Editing a Minibinder Against a DUF6453 Family Protein

The target is a DUF6453 family protein from Phytobacter ursingii, possibly a single domain of it.

Target sequence: TGTTIGSCIYYNTITFTGAWTIPSNGVIFASWDNSGVVLERYGNTLYCKKYNDSAIGDPGDGTVTVRVAVFANVRPQPGPGLNYFNAAGECTFSTSSKPFIIQGFYSPSESFQSVNGMIMISTNGWYSNSGNGKGYYMTRRKGLRMSGGNVMVARGSYWGQNYTTYSFNNQDGVLSQLIPVIPNFY

Starting binder sequence: SNEIVDMLKLIVISVMQNGNSPENLKNLKQMLKQMLELFDKYSDDGDGGGDDFFGFFDPESEERLKILLKMIEQYMDEEEEEEEEKKQ

A model of the two together, with the target as the first chain:
């Protein structure tokens, strides 16, 4: 067919503080080495927050150097090497485009587990607590923390406060779905 | 829109067009089932004071996941039948 699925539209090592806009709302995979931060995605934004399990509210923005790969449902960009085109002149294959290959899946864990590759960044859970005992519940989202090729689910960005009745128990959840991993291309 | 469901669609279609190992197909199927289990859990607790995760568990996304699961299950059944025919 003439339809191409899963073309790499961005591949780079970037350094950012707090937030970075993901190109073309693509699926993002990442690899980094910094136990002091947690990465997570919300909407079309990659967030980097300081790792701080004890923070009740906002843990603060972190800074990270991270290798990212972004894939989208678009045709590959032609480049050096072999490029194939259909009758309409649209590129259908390029040897200069990084392939979208699923190498394996990571099972979410709140302790470090080994990952050899780049891991998809999304959202990995939440933590809601009573805060200062004033009838508020403060919620933090969970993302991924990576150091030395090991990954864990960790508390990240502050989501906000909610009013509640006096009977609300703390909630601490990890989204259990497997997380795809792609190869390190360098 | 639900970015995780969009990503899963991309992965499922890529696997069906390009193939993948039986282990990865099994894990992708498991991932889809796990997502559906989360939808069942949190949609049933709508009055329980839990977080709706900003509409993450909406009915449209749940229907999309069911469709993706059917697609991958059908693909895996067809692959299994082809392998059995080759053994004859």
């Amino acid at each position: 067919t003439g339809t191409t699925i899963g073309s790499c539209i961005y591949y780079n090592t970037i350094t950012f503080t707090g937030a970075w806009t993901i190109p073309s709302n693509g699926v993002i995979f990442a690899s980094w080495d910094n136990s002091g931060v947690v990465l997570e995605r919300y909407g079309n934004t990659l967030y980097c927050k300081k790792y701080n399990d004890s923070a009740i509210g906002d843990p603060g923005d972190g800074t990270v150097t991270v290798r990212v790969a972004v894939f989208a449902n678009v045709r590959p960009q032609p480049g050096p090497g072999l490029n194939y085109f259909n009758a309409a002149g649209e590129c259908t294959f390029s040897t200069s485009s990084k392939p979208f290959i699923i190498q394996g899946f990571y099972s979410p864990s709140e302790s470090f587990q080994s990952v050899n590759g780049m891991i998809m960044i999304s959202t990995n859970g939440w933590y809601s607590n009573s805060g200062n005992g004033k009838g508020y519940y403060m919620t933090r989202r969970k993302g991924l923390r990576m150091s030395g090729g090991n990954v864990m689910v960790a508390r990240g960005s502050y989501w906000g406060q909610n009013y509640t009745t006096y009977s609300f128990n703390n909630q601490d959840g990890v989204l259990s779905q497997l997380i795809p991993v792609i190869p390190n291309f360098y | 829109s639900n970015e995780i469901v969009d990503m899963l669609k991309l992965i499922v279609i890529s696997v069906m067009q390009n193939g993948n190992s039986p282990e990865n197909l099994k894990n992708l199927k498991q991932m889809l089932k796990q997502m559906l289990e989360l939808f069942d859990k949190y949609s049933d607790d709508g009055d329980g004071g839990g977080d709706d995760f900003f509409g993450f568990f909406d009915p449209e996304s749940e229907e999309r996941l069911k469709i993706l699961l059917k697609m991958i299950e059908q693909y895996m059944d067809e692959e299994e039948e082809e392998e059995e025919e080759k053994k004859q």

All structures and binding effects described here are computed predictions, with no laboratory measurement behind them.

The first design makes two edits, N24H and F54I. Asn24, in the binder's second helix, hydrogen bonds to the backbone of target Ile102 and lies against target Phe105, while Phe54, in the third helix, has only a marginal contact. The modelled interaction gets weaker, and the parent sequence is retained. The variant cannot be placed reliably on the target, so its contacts are unknown. A histidine ring may fit poorly where a small amide meets the target backbone, but the pair does not show which edit is responsible.

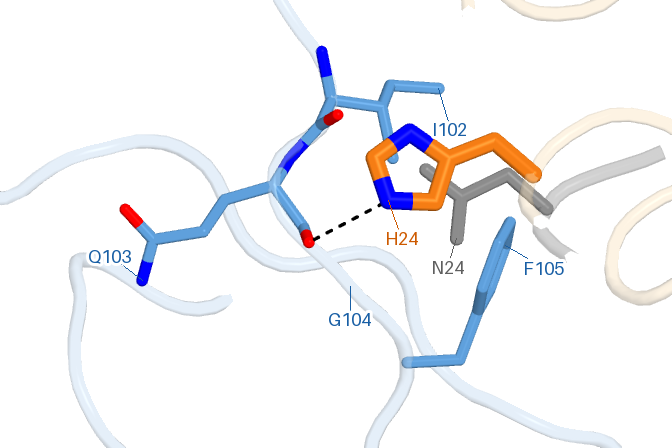
N24H beside target Ile102, Gln103, Gly104 and Phe105, with the old side chain in gray, the new one in orange and target residues in blue. Dashes in these pictures mark polar contacts in a single prediction; the text goes by what most predictions agree on, which may be fewer bonds.

The next design combines L28H and Y42A in the binder's second helix. Leu28 rests against target Phe105, and Tyr42 against target Trp126. The combination is predicted to be deleterious and is dropped. No dependable binding geometry emerges. Histidine is more polar than leucine, and alanine lacks the tyrosine ring, so either edit could deprive an aromatic target residue of nonpolar cover.

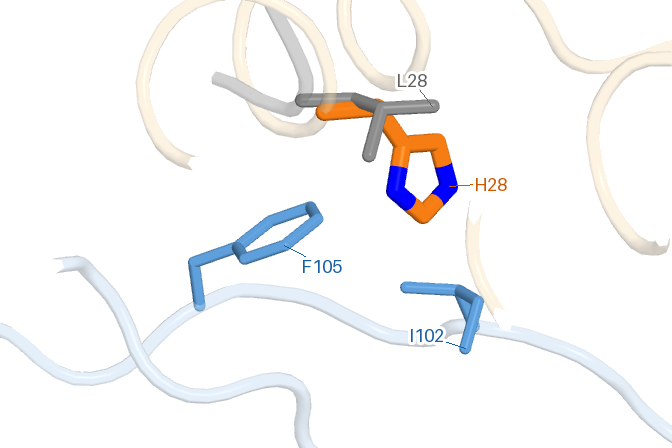
L28H near target Ile102 and Phe105, with the variant superimposed on the parent's pose.

F57W enlarges an aromatic residue in a binder loop, where Phe57 has no consistent contact with the target. The edit is predicted to be neutral, and the parent sequence stands. Trp57 finds no lasting partner either, which probably explains the result. Some contacts shift in the binder's first helix: Met7 trades target Met120 for Arg41, Leu10 leaves target Gly6 and Phe100, Ile11 reaches target Met120, and Ser14 reaches target Ile102. Contacts can thus rearrange far from an edit without an appreciable predicted benefit.

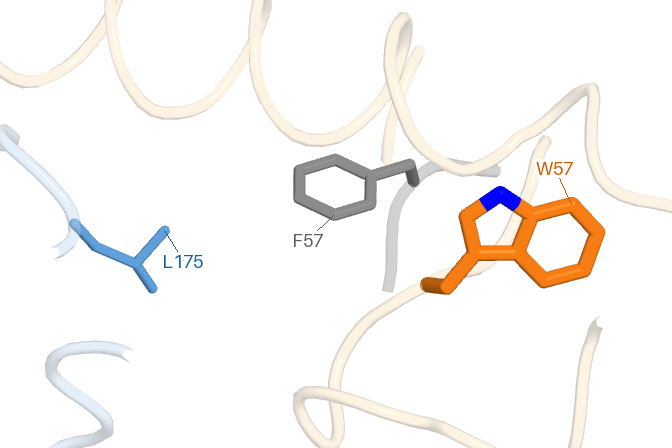
F57W shown with target Leu175.

L10S and S14Y alter neighboring turns of the binder's first helix. Leu10 sits against target Gly6, Phe71, Asn73 and Phe100, while Ser14 only grazes that same Phe100. The result is a predicted loss, and neither edit is kept. The model cannot settle on a placement for this variant. Serine at position 10 removes much of a well-surrounded hydrophobic side chain, and tyrosine at position 14 may demand more room than is available. Either could account for the outcome.

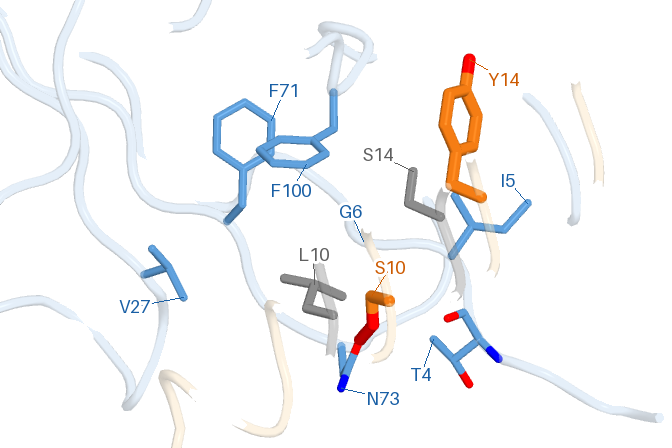
L10S and S14Y among target Thr4, Ile5, Gly6, Val27, Phe71, Asn73 and Phe100.

Another design pairs G49I in the binder's third helix with S61A in its fourth. Neither original residue touches the target consistently. The modelled interaction gets stronger, and this design becomes the parent sequence. Ile49 now lies against target Tyr137, while Ala61 remains out of contact. In the binder's first helix, Val15 gains target Ile102, Asn18 hydrogen bonds to the backbone of target Phe100, and Met7 and Leu10 shift as they do with F57W. The new hydrophobic contact with the tyrosine ring is a plausible source of the gain. However, replacing glycine or serine can also steady a helix, and the two edits are not tested separately.

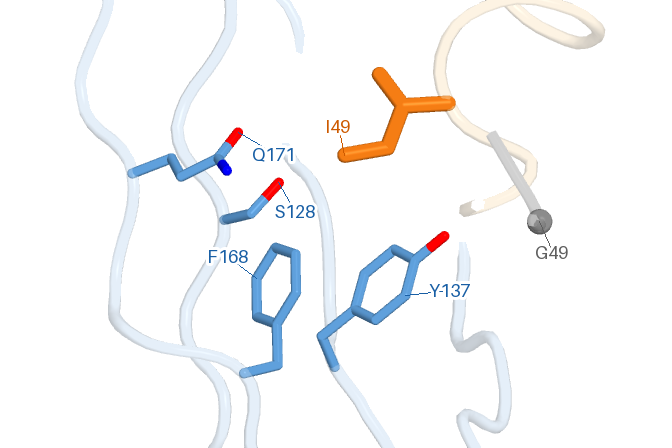
G49I near target Ser128, Tyr137, Phe168 and Gln171, with the earlier binder superimposed on the new pose.

N24L replaces the binder amide that hydrogen bonds to the backbone of target Ile102 with a hydrocarbon of similar size. Predicted binding is essentially unchanged, so Asn24 stays. The leucine side chain cannot form the hydrogen bond, but it settles against target Gly104 and Phe105. Nonpolar contact appears to compensate, which suggests that this bond is not indispensable.

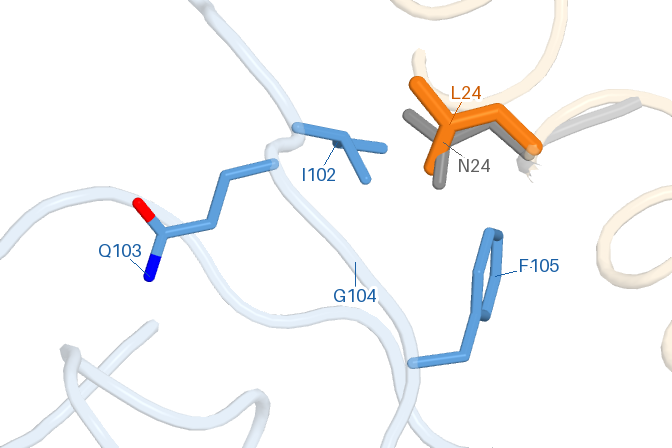
N24L beside target Ile102, Gln103, Gly104 and Phe105.

N24D changes the same binder asparagine, with its bond to the target Ile102 backbone, into aspartate. This edit is computed to be strongly unfavorable and is discarded. The variant has no trustworthy pose. Aspartate is almost the same shape as asparagine, but it is negatively charged and cannot ordinarily donate a hydrogen bond. Since leucine is tolerated, the lost donor alone is an inadequate explanation. More likely, a charge is costly to bury near backbone carbonyls and an aromatic ring.

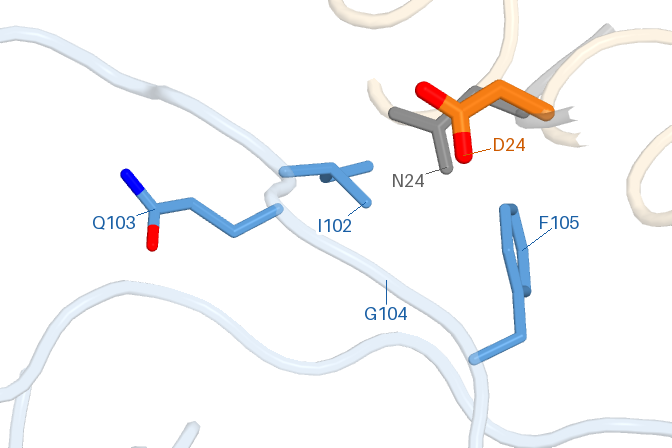
N24D beside target Ile102, Gln103, Gly104 and Phe105.

N24H now appears alone, again replacing the binder's link to the backbone of target Ile102. A large predicted loss follows, and the parent sequence keeps its asparagine. The bound arrangement is once more uncertain. In this background histidine is sufficient to cause the loss, so it may also have contributed when paired with F54I. Taken together, the substitutions suggest that position 24 accepts a compact, uncharged side chain, polar or nonpolar, but not a rigid ring or a negative charge.

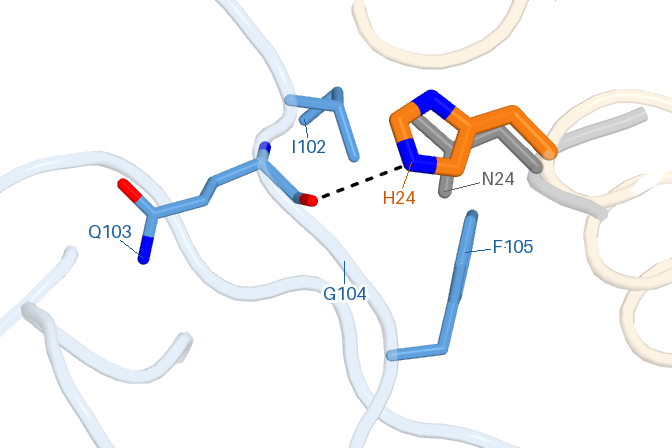
N24H as a single edit, beside target Ile102, Gln103, Gly104 and Phe105.

M7H and L28Y put rings into the binder's first and second helices. Met7 lies against target Gly26, Val27 and Arg41, and Leu28 against target Phe105. This design is far inferior by the score and is set aside. Without a reliable pose, the cause can only be inferred. Both edits replace an adaptable aliphatic chain with a flat ring bearing polar atoms, and either ring might prevent its helix from seating closely.

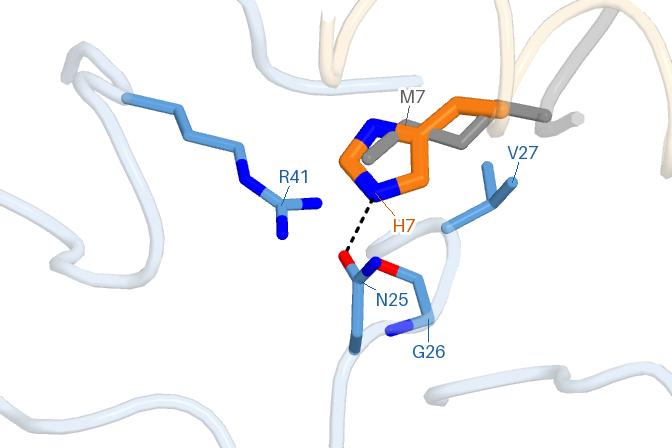
M7H near target Asn25, Gly26, Val27 and Arg41.

I13Q makes a position in the binder's first helix polar. The original Ile13 just brushes target Thr4. The edit is predicted to be beneficial and enters the parent sequence. Gln13 lies against target Ile5, although so modest a change in contact does not fully explain the gain. An amide may suit this apparently peripheral site because it can touch the target while remaining partly in water.

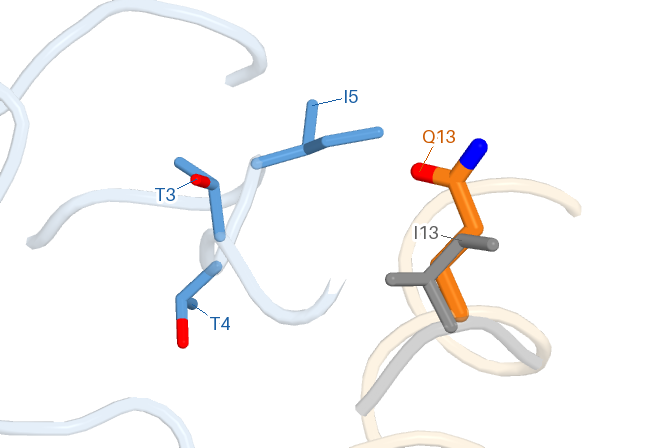
I13Q near target Thr3, Thr4 and Ile5.

L28D and F53K each exchange a hydrophobic binder residue for a charged one. Leu28 contacts target Phe105, and Phe53, in the third helix, contacts target Thr123, Trp126 and Arg141. The modelled interaction gets much weaker, and the parent sequence is unchanged. No credible placement is found. Aspartate is a poor partner for the face of a phenyl ring, and lysine would give up aromatic contact while bringing positive charge near the target's arginine. Every design that alters Leu28 has given a predicted loss, but each carries a second edit, so the leucine's own importance remains an inference.

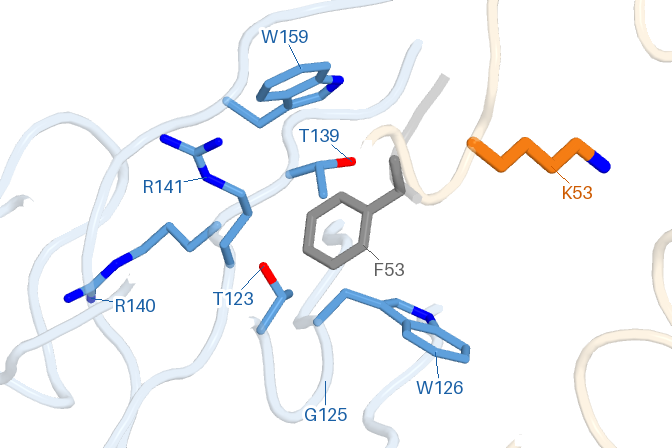
F53K near target Thr123, Gly125, Trp126, Thr139, Arg140, Arg141 and Trp159, with the variant superimposed on the parent's pose.

M7Q substitutes an amide for the binder methionine that touches target Gly26, Val27 and Arg41. The edit is computed to be favorable and is carried forward. Gln7 keeps the contacts with target Gly26 and Val27, and elsewhere binder Asp52 gains a hydrogen bond to target Trp159. Glutamine is unbranched near the backbone and flexible like methionine, unlike the histidine tried earlier, and its polar tip may be better suited to the neighborhood of an arginine. It forms no hydrogen bond to the target in this model, however, so the local contacts leave the gain partly unexplained.

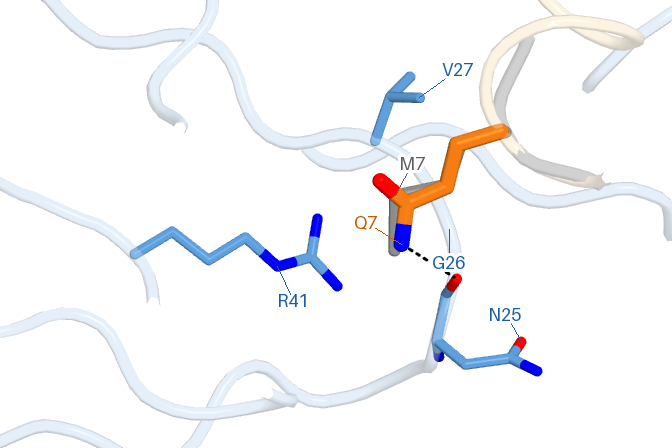
M7Q near target Asn25, Gly26, Val27 and Arg41.

L10I and S14G return to a pair of positions in the binder's first helix. In the current parent sequence, Leu10 touches target Ala72 and Asn73, while Ser14 touches target Phe100 and Ile102 and hydrogen bonds to the Phe100 backbone. The pair yields a predicted gain, and both edits are adopted. Ile10 spreads its contacts across target Gly26, Val27, Phe71, Ala72 and Asn73, whereas Gly14 scarcely reaches Phe100.

The neighbors adjust as well. Binder Gln7 leaves target Gly26, meets Met120 and hydrogen bonds to Arg41. Binder Gln13 hydrogen bonds to target Asn73, and binder Ile11 loses target Ile102 and Pro180. The helix seems to reseat, perhaps because isoleucine fits the site better, because glycine frees space, or both. That reading agrees with the predicted loss for L10S and S14Y, which shrinks position 10 and enlarges position 14.

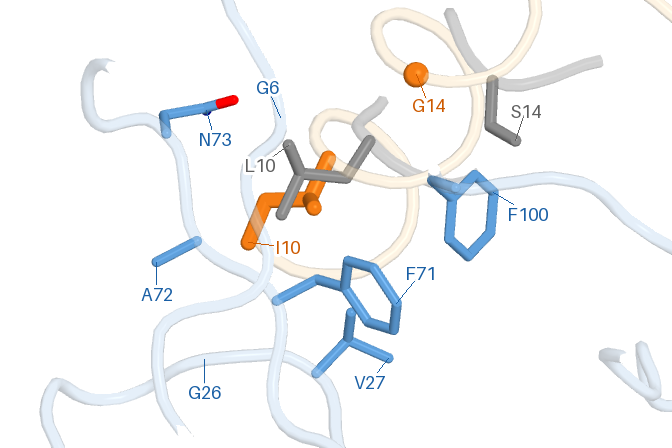
L10I and S14G among target Gly6, Gly26, Val27, Phe71, Ala72, Asn73 and Phe100.

G46D adds a negative charge to a binder loop, where Gly46 has no stable target contact. The computed effect is negligible, and the edit is not adopted. Asp46 also stays clear of the target. In contrast to position 24, this site probably leaves the charge in water, where it costs little and contributes little.

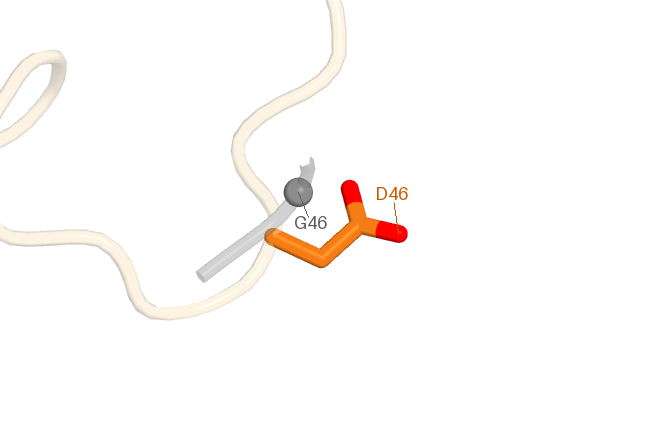
G46D, with no target residue near enough to be drawn.

Q13N shortens by one methylene group the binder side chain that hydrogen bonds to target Asn73. The design is about level with the parent sequence by the score, so Gln13 remains. Asn13 touches target Thr4 and no longer makes the bond. That particular bond therefore seems to matter little, consistent with I13Q giving its predicted gain before the bond appeared.

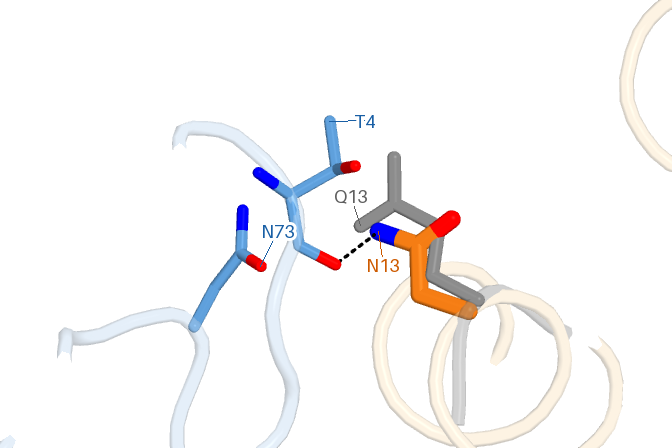
Q13N near target Thr4 and Asn73.

The best design overall carries M7Q, L10I, I13Q, S14G, G49I and S61A. It is far superior to the starting binder by the score, and its interface is predicted with confidence.

Best binder sequence: SNEIVDQLKIIVQGVMQNGNSPENLKNLKQMLKQMLELFDKYSDDGDGIGDDFFGFFDPEAEERLKILLKMIEQYMDEEEEEEEEKKQ

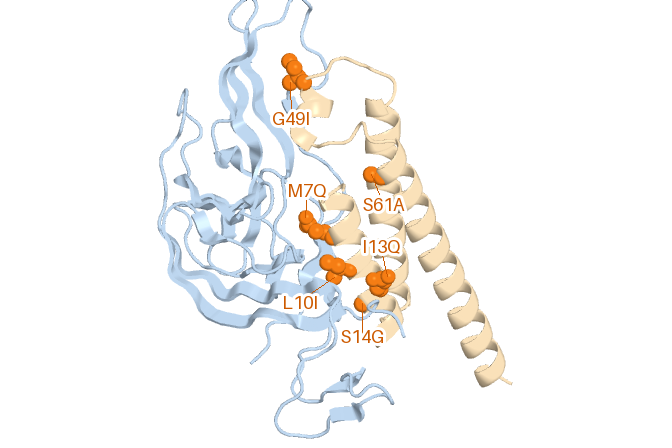
The whole complex, with the target in pale blue, the binder in pale orange and the side chains that differ from the start as orange spheres.

The predictions favor a binder that covers the target's hydrophobic patches with three helices and places uncharged amides beside them. In the first helix, they favor isoleucine at position 10, against target Val27 and Phe71, together with glycine at position 14. Binder Ile11 and Val15 cover target Phe100, and Asn18 bonds to its backbone. Position 7 suits a flexible glutamine that can reach target Arg41, and position 13 accepts either glutamine or asparagine.

In the binder's second helix, position 24 calls for a compact, uncharged residue, either asparagine bonding to the backbone of target Ile102 and Gln103 or leucine lying against target Phe105. Binder Leu28 and Met31 add nonpolar cover for that ring, and Gln34 bonds to the backbone of target Ser176 and Leu178, although none of these is tested alone. In the third helix, the favored arrangement sets hydrophobic Ile49 against target Tyr137, with aromatic Phe53 and Phe54 against target Trp159 and Trp126, respectively.

The clearest things to avoid are aspartate and histidine at binder position 24. Paired edits also caution against charges at positions 28 and 53, polar rings at 7 and 28, and a small residue at 10 combined with a bulky one at 14. Edits at loop positions 46 and 57, which make no lasting contact with the target, offer no predicted advantage.